The target was a STAS domain-containing protein from Planctomycetaceae, with the sequence: MTVQQGGILQVYHVGPLCVAGFGGRDILDTFSVKDIRDELLELVRDHDCETLALDLTGVKLIPSGMLGLLASMRDLDIEIHLYNPSDDIRDVLEITKLNQFMQLHDVEIPY

The starting binder was a nanobody (VHH), numbered sequentially along its chain: QWQLVESGGGLVQAGGSLRLSCTASGFTVDDNVMGWYRQTAGNEREWVAFIISENVTIYADSVKGRFTISRDNAKNTVYLQMNSLKPEDTAVYYCAALIFDPYENRRYHLYWGQGTPVTVSS

This is the structural model for those sequences.
Amino acid sequence: MTVQQGGILQVYHVGPLCVAGFGGRDILDTFSVKDIRDELLELVRDHDCETLALDLTGVKLIPSGMLGLLASMRDLDIEIHLYNPSDDIRDVLEITKLNQFMQLHDVEIPY
Amino acid sequence: QWQLVESGGGLVQAGGSLRLSCTASGFTVDDNVMGWYRQTAGNEREWVAFIISENVTIYADSVKGRFTISRDNAKNTVYLQMNSLKPEDTAVYYCAALIFDPYENRRYHLYWGQGTPVTVSS
């Protein structure tokens, strides 16, 4: 069974572990945070997600609204893993103290 | 041009309360991570709080449960409500905005206001 891709999200895997990415695209000025939020919430809700892994390959910057969305997943008891974040993204997570609530990886996505 | 103007500082007795305000111009507080830092003489600025989005806030351990950060998007203003103040809260308080600058090597920068002094007497 092939995993259906969403409009903005490229879904690699669903279940208690959900794995998604942006297809190597830079999402910064192209998509609204509301649309990304809706796809992420649908993904995590529809599959009883406990861990969300996001492939940030190609994503240069994260808007503040998306930072808030990812941080709010902790209120849903969802563990957040970020793969291949840019140096700028690492900097913003350190500045905002959100790096204490997310796991960052520089290795290939396990799917 | 971006500008942050803090107000509301002053002298207050220990156990008292004070509300700081930070009005932004040149950008919207709703679109940016906003926060507060504080600084005592001879020390580096200390992080106090960030408001990441409308309902997502994070605080330094030293102020959790006593301080509340909030914003009023209609006034383009961020607030810091400080309750149960202690003498060790005495500092100059700075509003901060996390600003994207495409012309710098580090594209995210904290932009600062001029600060507003707070003194908590024992």
């Amino acid at each position: 069974m092939t995993v259906q891709q969403g409009g903005i999200l490229q879904v690699y895997h669903v279940g208690p572990l959900c794995v998604a990415g942006f297809g190597g695209r830079d999402i910064l000025d192209t998509f609204s945070v509301k649309d990304i939020r809706d796809e992420l919430l649908e993904l995590v809700r529809d599959h009883d997600c406990e861990t969300l892994a996001l492939d940030l390959t190609g994503v240069k910057l994260i808007p503040s609204g998306m930072l808030g969305l990812l941080a709010s997943m902790r209120d849903l008891d969802i563990e957040i893993h970020l793969y291949n974040p840019s140096d700028d993204i690492r900097d913003v997570l350190e500045i905002t103290k959100l790096n204490q609530f997310m796991q960052l990886h520089d290795v290939e996505i396990p799917y | 041009q971006w500008q942050l103007v803090e107000s509301g500082g002053g002298l207050v007795q220990a156990g008292g309360s004070l509300r700081l305000s930070c009005t932004a111009s040149g950008f919207t507080v709703d679109d940016n991570v906003m926060g507060w830092y504080r600084q005592t003489a001879g020390n580096e600025r200390e992080w106090v709080a960030f408001i990441i989005s409308e309902n997502v806030t994070i605080y330094a351990d030293s102020v959790k449960g006593r301080f509340t950060i909030s914003r009023d998007n209609a006034k383009n203003t961020v607030y810091l409500q400080m309750n149960s103040l202690k003498p060790e809260d005495t500092a100059v308080y700075y509003c901060a905005a996390l600003i994207f600058d495409p012309y710098e090597n580090r594209r995210y920068h904290l932009y600062w206001g001029q600060g507003t002094p707070v003194t908590v007497s024992s």

All structures were computed rather than measured, so every effect on binding is a prediction.

The first design carried N32K in CDR1, where the asparagine had only grazed target S64. The complex bearing N32K was predicted to be tighter than the starting one, and this design became the incumbent, the basis for further mutations. K32 held no steady contact with the target, although binder F50 gained packing against target K97. Any benefit of the lysine was therefore probably indirect.

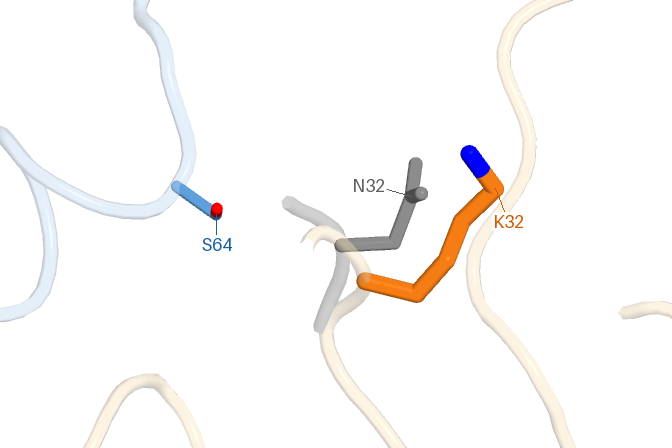
N32K near target S64, with the old side chain in gray, the new one in orange and target residues in blue. These views use one predicted model apiece and draw its polar contacts as dashes; the discussion ignores those that don't recur across predictions.

P102Y replaced a CDR3 proline that had no lasting contact with the target. When it came to this mutation, predicted binding got worse, and the proline was kept. Y102 only brushed target L28, while the salt bridge between binder R107 and target D88 disappeared. Proline restricts the backbone, so its removal may have disturbed the loop that presented R107.

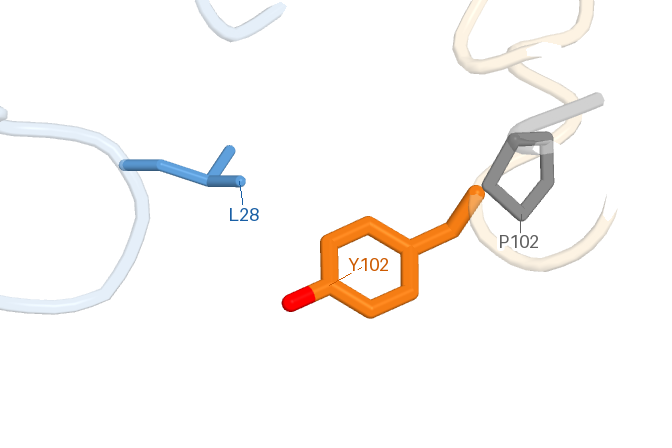
P102Y shown with target L28.

L110I exchanged a CDR3 leucine, packed against target I95, for its isomer. The modelled interaction lost much of its strength against the incumbent, and the mutation was dropped. The variant could not be placed reliably on the target. Isoleucine is similarly hydrophobic but branches closer to the backbone, which suggested that side-chain shape mattered here.

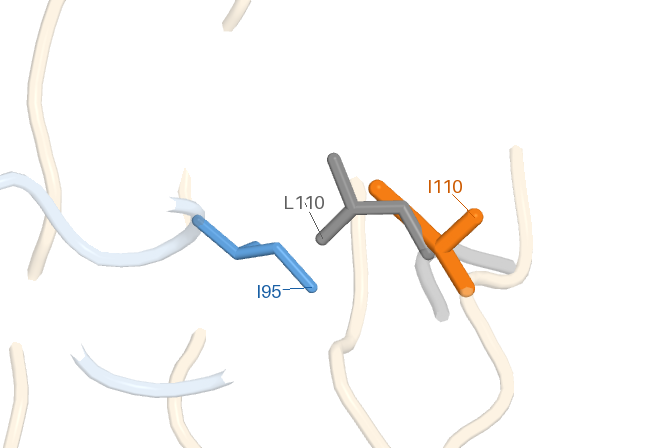
L110I beside target I95, with the variant laid onto the incumbent's pose.

R107Y removed the CDR3 arginine that formed a salt bridge with target D88. In this binder, the mutation reduced predicted binding and was not retained. No dependable binding geometry emerged, so the contacts of the tyrosine were unknown. The loss of a positive charge facing the target's aspartate was a plausible cause.

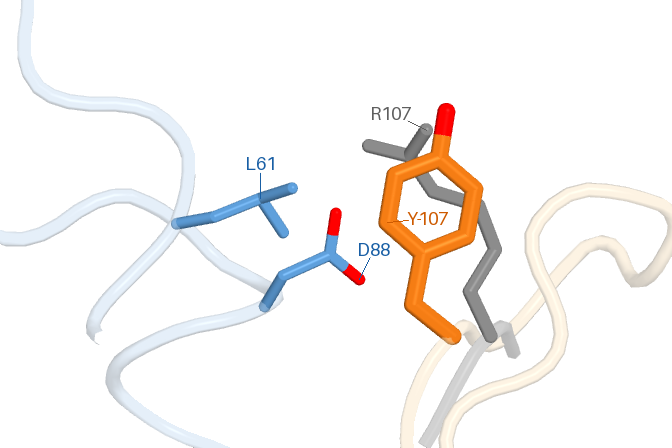
R107Y shown with target L61 and D88.

L98F enlarged a binder CDR3 residue that rested against target I95. The resulting complex was predicted to be far looser than that of the incumbent, which stayed in place. The variant had no well-defined position on the target. A rigid aromatic ring may have been too bulky for the space that leucine occupied against the target helix.

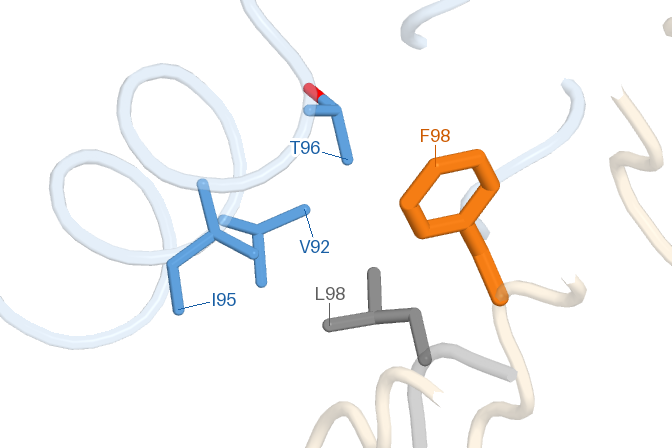
Binder L98F shown with target V92, I95 and T96.

V33T introduced a hydroxyl at a CDR1 position that lightly touched target S64 and T96. With this mutation, computed binding stayed about where it was, and valine was retained. T33 kept only a glancing contact with target T96. The two side chains are similar in size and branching, and so marginal a contact probably did little to distinguish them.

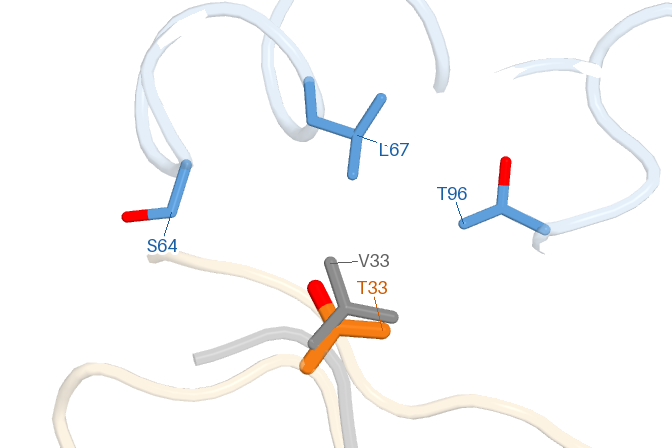
V33T shown with target S64, L67 and T96.

The next design combined R106Q and Y108L in CDR3. R106 had formed a salt bridge with target D91, and Y108 had packed against target L61, D88 and V92. The interaction was predicted to lose a great deal of strength, and both mutations were discarded. No reliable pose was obtained. Removing the charge, the broad aromatic surface or both could have been responsible.

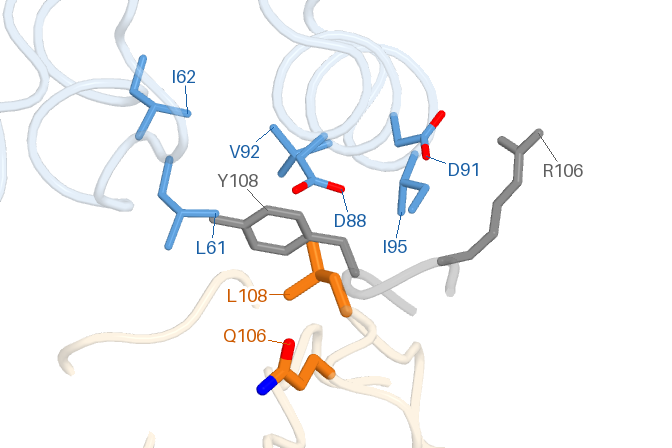
R106Q and Y108L, laid onto the incumbent's pose, with target L61, I62, D88, D91, V92 and I95.

V56S and I58E made two CDR2 positions polar. V56 had lain against target G68, and I58 against target K97, L98 and F101. In this binder, the pair sharply reduced expected binding and was not carried forward. The variant found no convincing placement. Burying a carboxylate beside the target's leucine and phenylalanine would be costly, although the effect of the glutamate could not be separated from that of the serine.

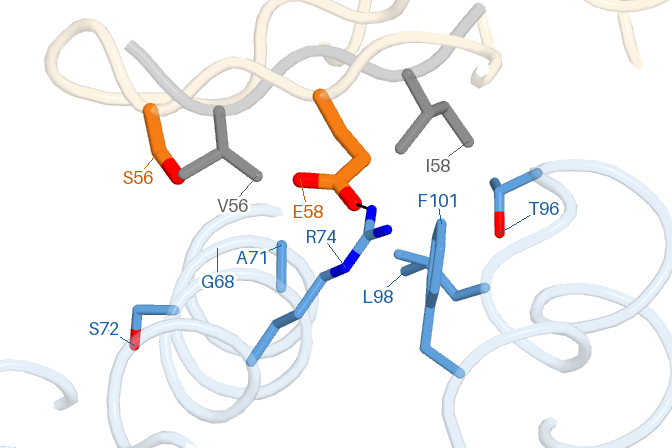
V56S and I58E shown with target G68, A71, S72, R74, L98 and F101.

I52F in CDR2 was paired with F100D in CDR3. I52 had packed against target L67 and L98, and F100 against target L61. The complex bearing both was predicted to be far tighter, and this design, which also carried N32K, became the incumbent. F52 covered target L67, G68, T96 and L98, whereas D100 made no persistent contact. Binder D31 gained a backbone hydrogen bond to target S64, binder E54 formed a salt bridge with target R37, and binder V56 moved from target G68 to A71. Binder L98 lost its packing against target I95, and binder R107 its salt bridge with target D88. The ring at position 52 may have filled a largely nonpolar patch more completely, but neither mutation was tested alone.

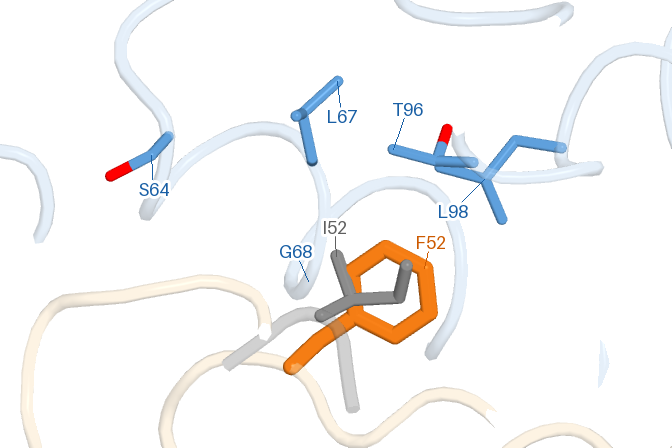
I52F shown with target S64, L67, G68, T96 and L98.

V56Q lengthened the CDR2 residue that now sat against target A71 and S72. When it came to this mutation, predicted binding was essentially unchanged, and the incumbent stood. Q56 hydrogen-bonded to the backbone of target G68 and packed against G68 and S72. The new bond may only have repaid the cost of desolvating and ordering a flexible polar side chain.

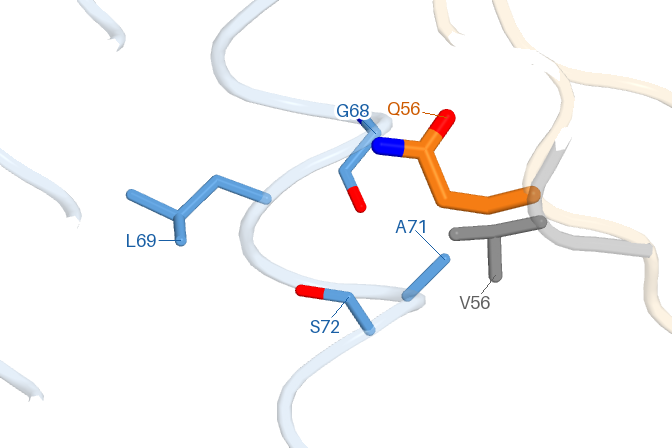
V56Q shown with target G68, L69, A71 and S72.

E54K and L98N were introduced together. In the binder's CDR2, E54 had paired with target R37, and in its CDR3, L98 had packed against target V92 and T96. The modelled interaction was much weaker than the incumbent's, and neither mutation was kept. The binder's placement became uncertain. Lysine could have been repelled by the target's arginine, and asparagine offered a polar group where leucine had supplied a nonpolar surface, so either might have contributed.

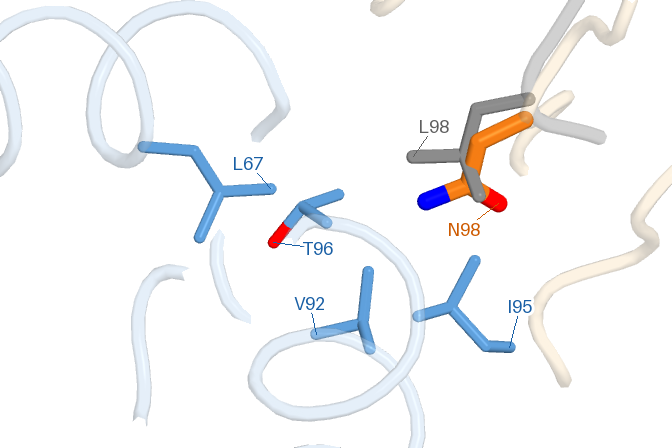
Binder L98N shown with target L67, V92, I95 and T96.

F52N and Y108T replaced two aromatic residues with small polar ones. In CDR2, F52 had covered target L67, G68, T96 and L98. In CDR3, Y108 had packed against target D88 and V92 and hydrogen-bonded to the backbone of target I62. In this binder, the pair greatly reduced predicted binding and was set aside. N52 had no stable contact, while T108 kept the hydrogen bond and packed against target S64 and V92. The pose shifted, bringing binder Y37 onto target T96 and binder E44 into a salt bridge with target K97. Binder D31 lost its bond to target S64, and binder F50 its packing against target I95 and T96. The new contacts apparently could not make up for the lost aromatic surface.

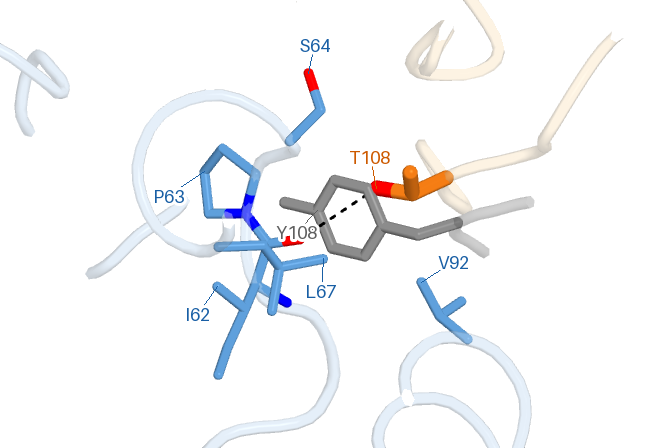
Y108T with target I62, P63, S64, L67 and V92, the old binder laid onto the new pose.

F50N removed a CDR2 ring that lay across target I95, T96 and K97. The complex bearing F50N was predicted to be tighter than the incumbent's, and this design took its place. N50 formed a hydrogen bond to the backbone of target T96, while the salt bridge between binder E54 and target R37 was lost. The target backbone here was probably better served by a small polar partner than by a covering ring.

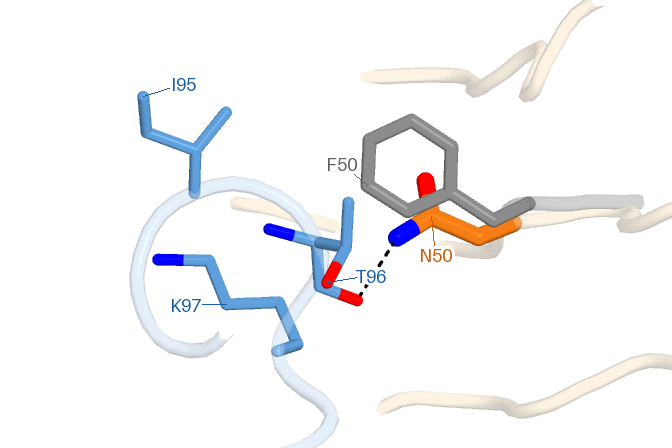
F50N shown with target I95, T96 and K97.

L98E placed a charge at the binder CDR3 position that packed against target V92 and T96. With this mutation, computed binding got much worse, and leucine was retained. E98 packed only against target V92. Binder V33 and Y108 gained contacts with target T96 and L61, respectively, and binder I58 lost its contact with target R74. Partial burial of the carboxylate was the likely penalty. Together with the phenylalanine and asparagine variants, this pointed to a need for a medium-sized aliphatic side chain.

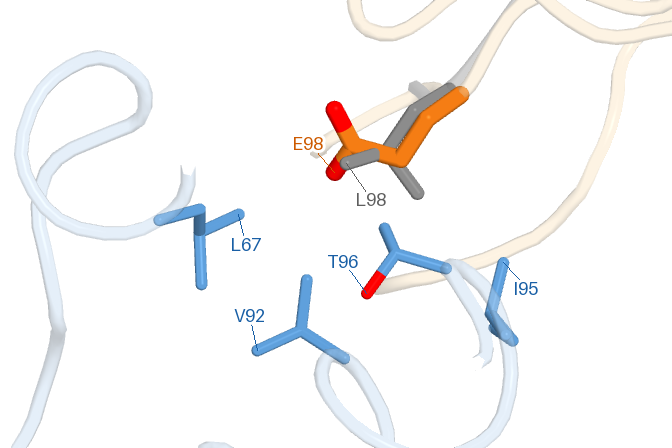
Binder L98E shown with target L67, V92, I95 and T96.

Y103G removed a CDR3 side chain that had no steady partner on the target. The interaction was predicted to keep roughly the strength of the incumbent, which was not replaced. G103 likewise made no lasting contact. Tolerance of so large a change suggested that this position lay outside the binding surface.

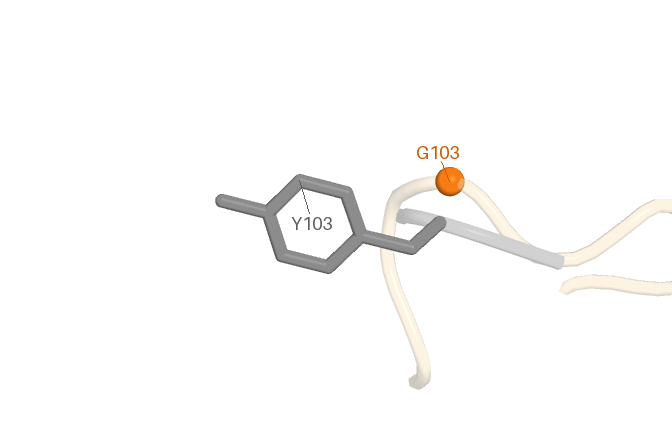
Y103G, with no target residue close enough to be drawn.

I58F in CDR2 was combined with H109W in CDR3. I58 had packed against target R74, K97 and F101, whereas H109 had only skimmed target I95. In this binder, the two mutations reduced expected binding and were dropped. F58 contacted target A71, R74, L98 and F101, and W109 still scarcely reached target I95. Binder E54 regained its salt bridge with target R37 and packed against target G68, and binder Y108 reached target L61, but binder R106 lost its salt bridge with target D91. The larger rings may have altered how the binder sat, though the contacts gave no clear explanation.

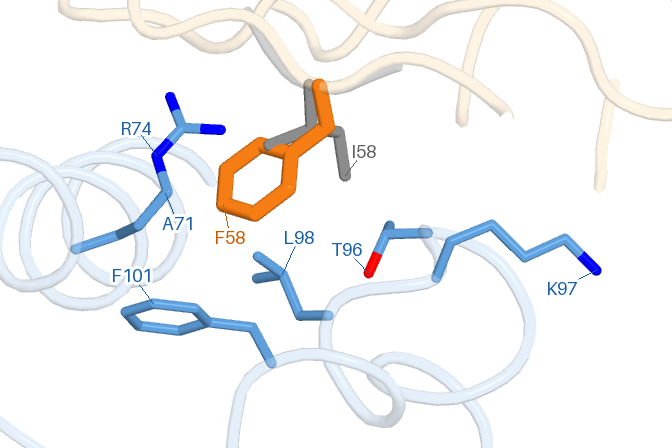
I58F shown with target A71, R74, T96, K97, L98 and F101.

H109S shortened the same CDR3 histidine at the edge of target I95. The modelled complex was likely no different in strength from the incumbent's, and histidine stayed. S109 made the same faint contact. Histidine, tryptophan and serine had all remained peripheral, hinting that the preceding loss owed more to position 58, although a penalty from tryptophan's bulk was not excluded.

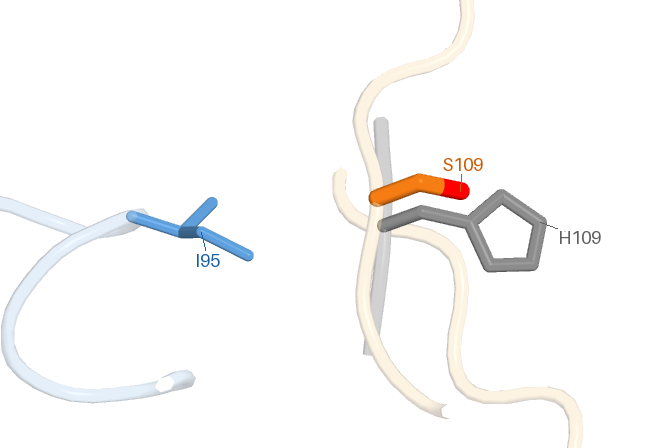
H109S shown with target I95.

F52W and S53H enlarged adjacent CDR2 residues. F52 had packed against target L67, G68, A71, T96 and L98, and S53 had lightly touched target S64, G65 and G68. When it came to this pair, predicted binding got far worse, and the incumbent stood. W52 kept the same partners except target A71, and H53 only grazed target G65. Binder V56 gained packing against target G68, while binder I58 lost target R74. Either larger side chain might have prevented a close approach to the glycine-bearing face of the target helix.

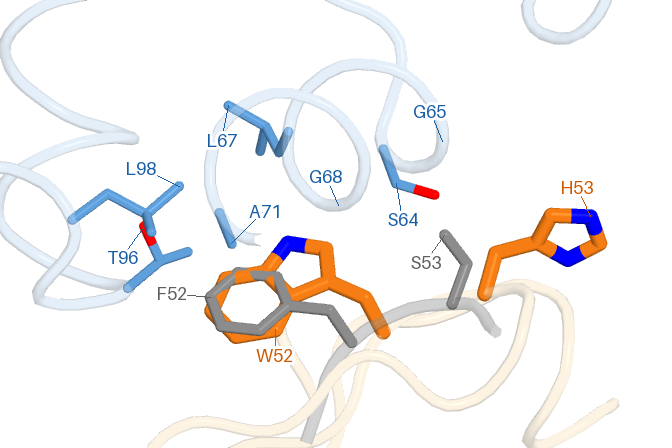
F52W and S53H shown with target S64, G65, L67, G68, A71, T96 and L98.

Y59K replaced a CDR2 tyrosine in marginal contact with target F101. The variant's interaction was predicted to be about as strong as the incumbent's, and the mutation was not adopted. K59 had no persistent contact, which implied that the tyrosine had contributed little.

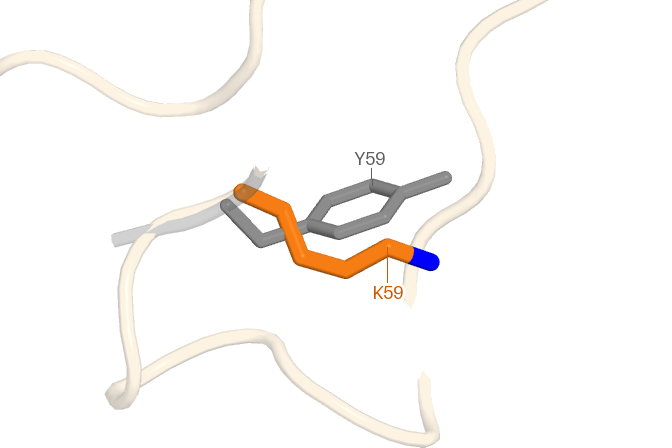
Y59K, with no target residue near enough to be drawn.

The best design overall carried N32K, F50N, I52F and F100D, and was predicted to bind far better than the starting nanobody. Its sequence was: QWQLVESGGGLVQAGGSLRLSCTASGFTVDDKVMGWYRQTAGNEREWVANIFSENVTIYADSVKGRFTISRDNAKNTVYLQMNSLKPEDTAVYYCAALIDDPYENRRYHLYWGQGTPVTVSS

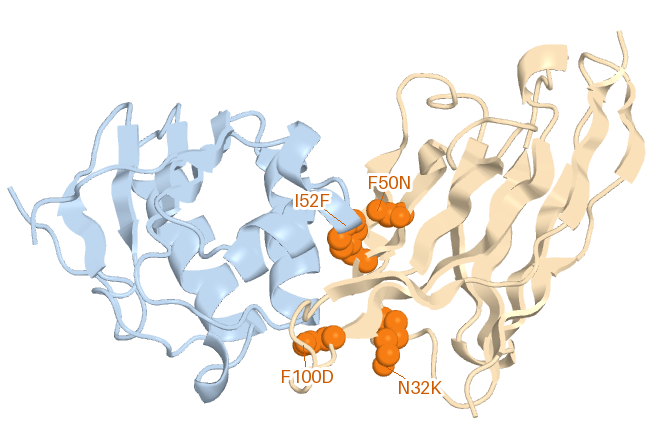
The whole final complex, with the target in pale blue, the binder in pale orange and the side chains that differ from the start as orange spheres.

The predictions favored a binder that covered the target's helical surface with closely fitted nonpolar side chains. In CDR2, this meant phenylalanine at position 52, over target L67, G68, A71, T96 and L98, and isoleucine at position 58, against target R74, K97 and F101. In CDR3, it meant leucine at position 98 against target V92 and T96, leucine at 110 against target I95, and tyrosine at 108 against target D88 and V92. The two leucines were supported by single mutations, whereas the preferences at 52, 58 and 108 were inferred from paired ones.

Around this core, the predictions favored a small hydrogen-bonding residue at binder position 50, facing the backbone of target T96, and arginines at 106 and 107, near target D91 and D88, although 106 was never varied alone. They disfavored added bulk or polarity at binder position 98, altered branching at 110, tyrosine in place of P102, and the pairs that made F52 or I58 larger or polar. Binder positions 33, 56, 59, 103 and 109 each accepted a substitution with little predicted effect.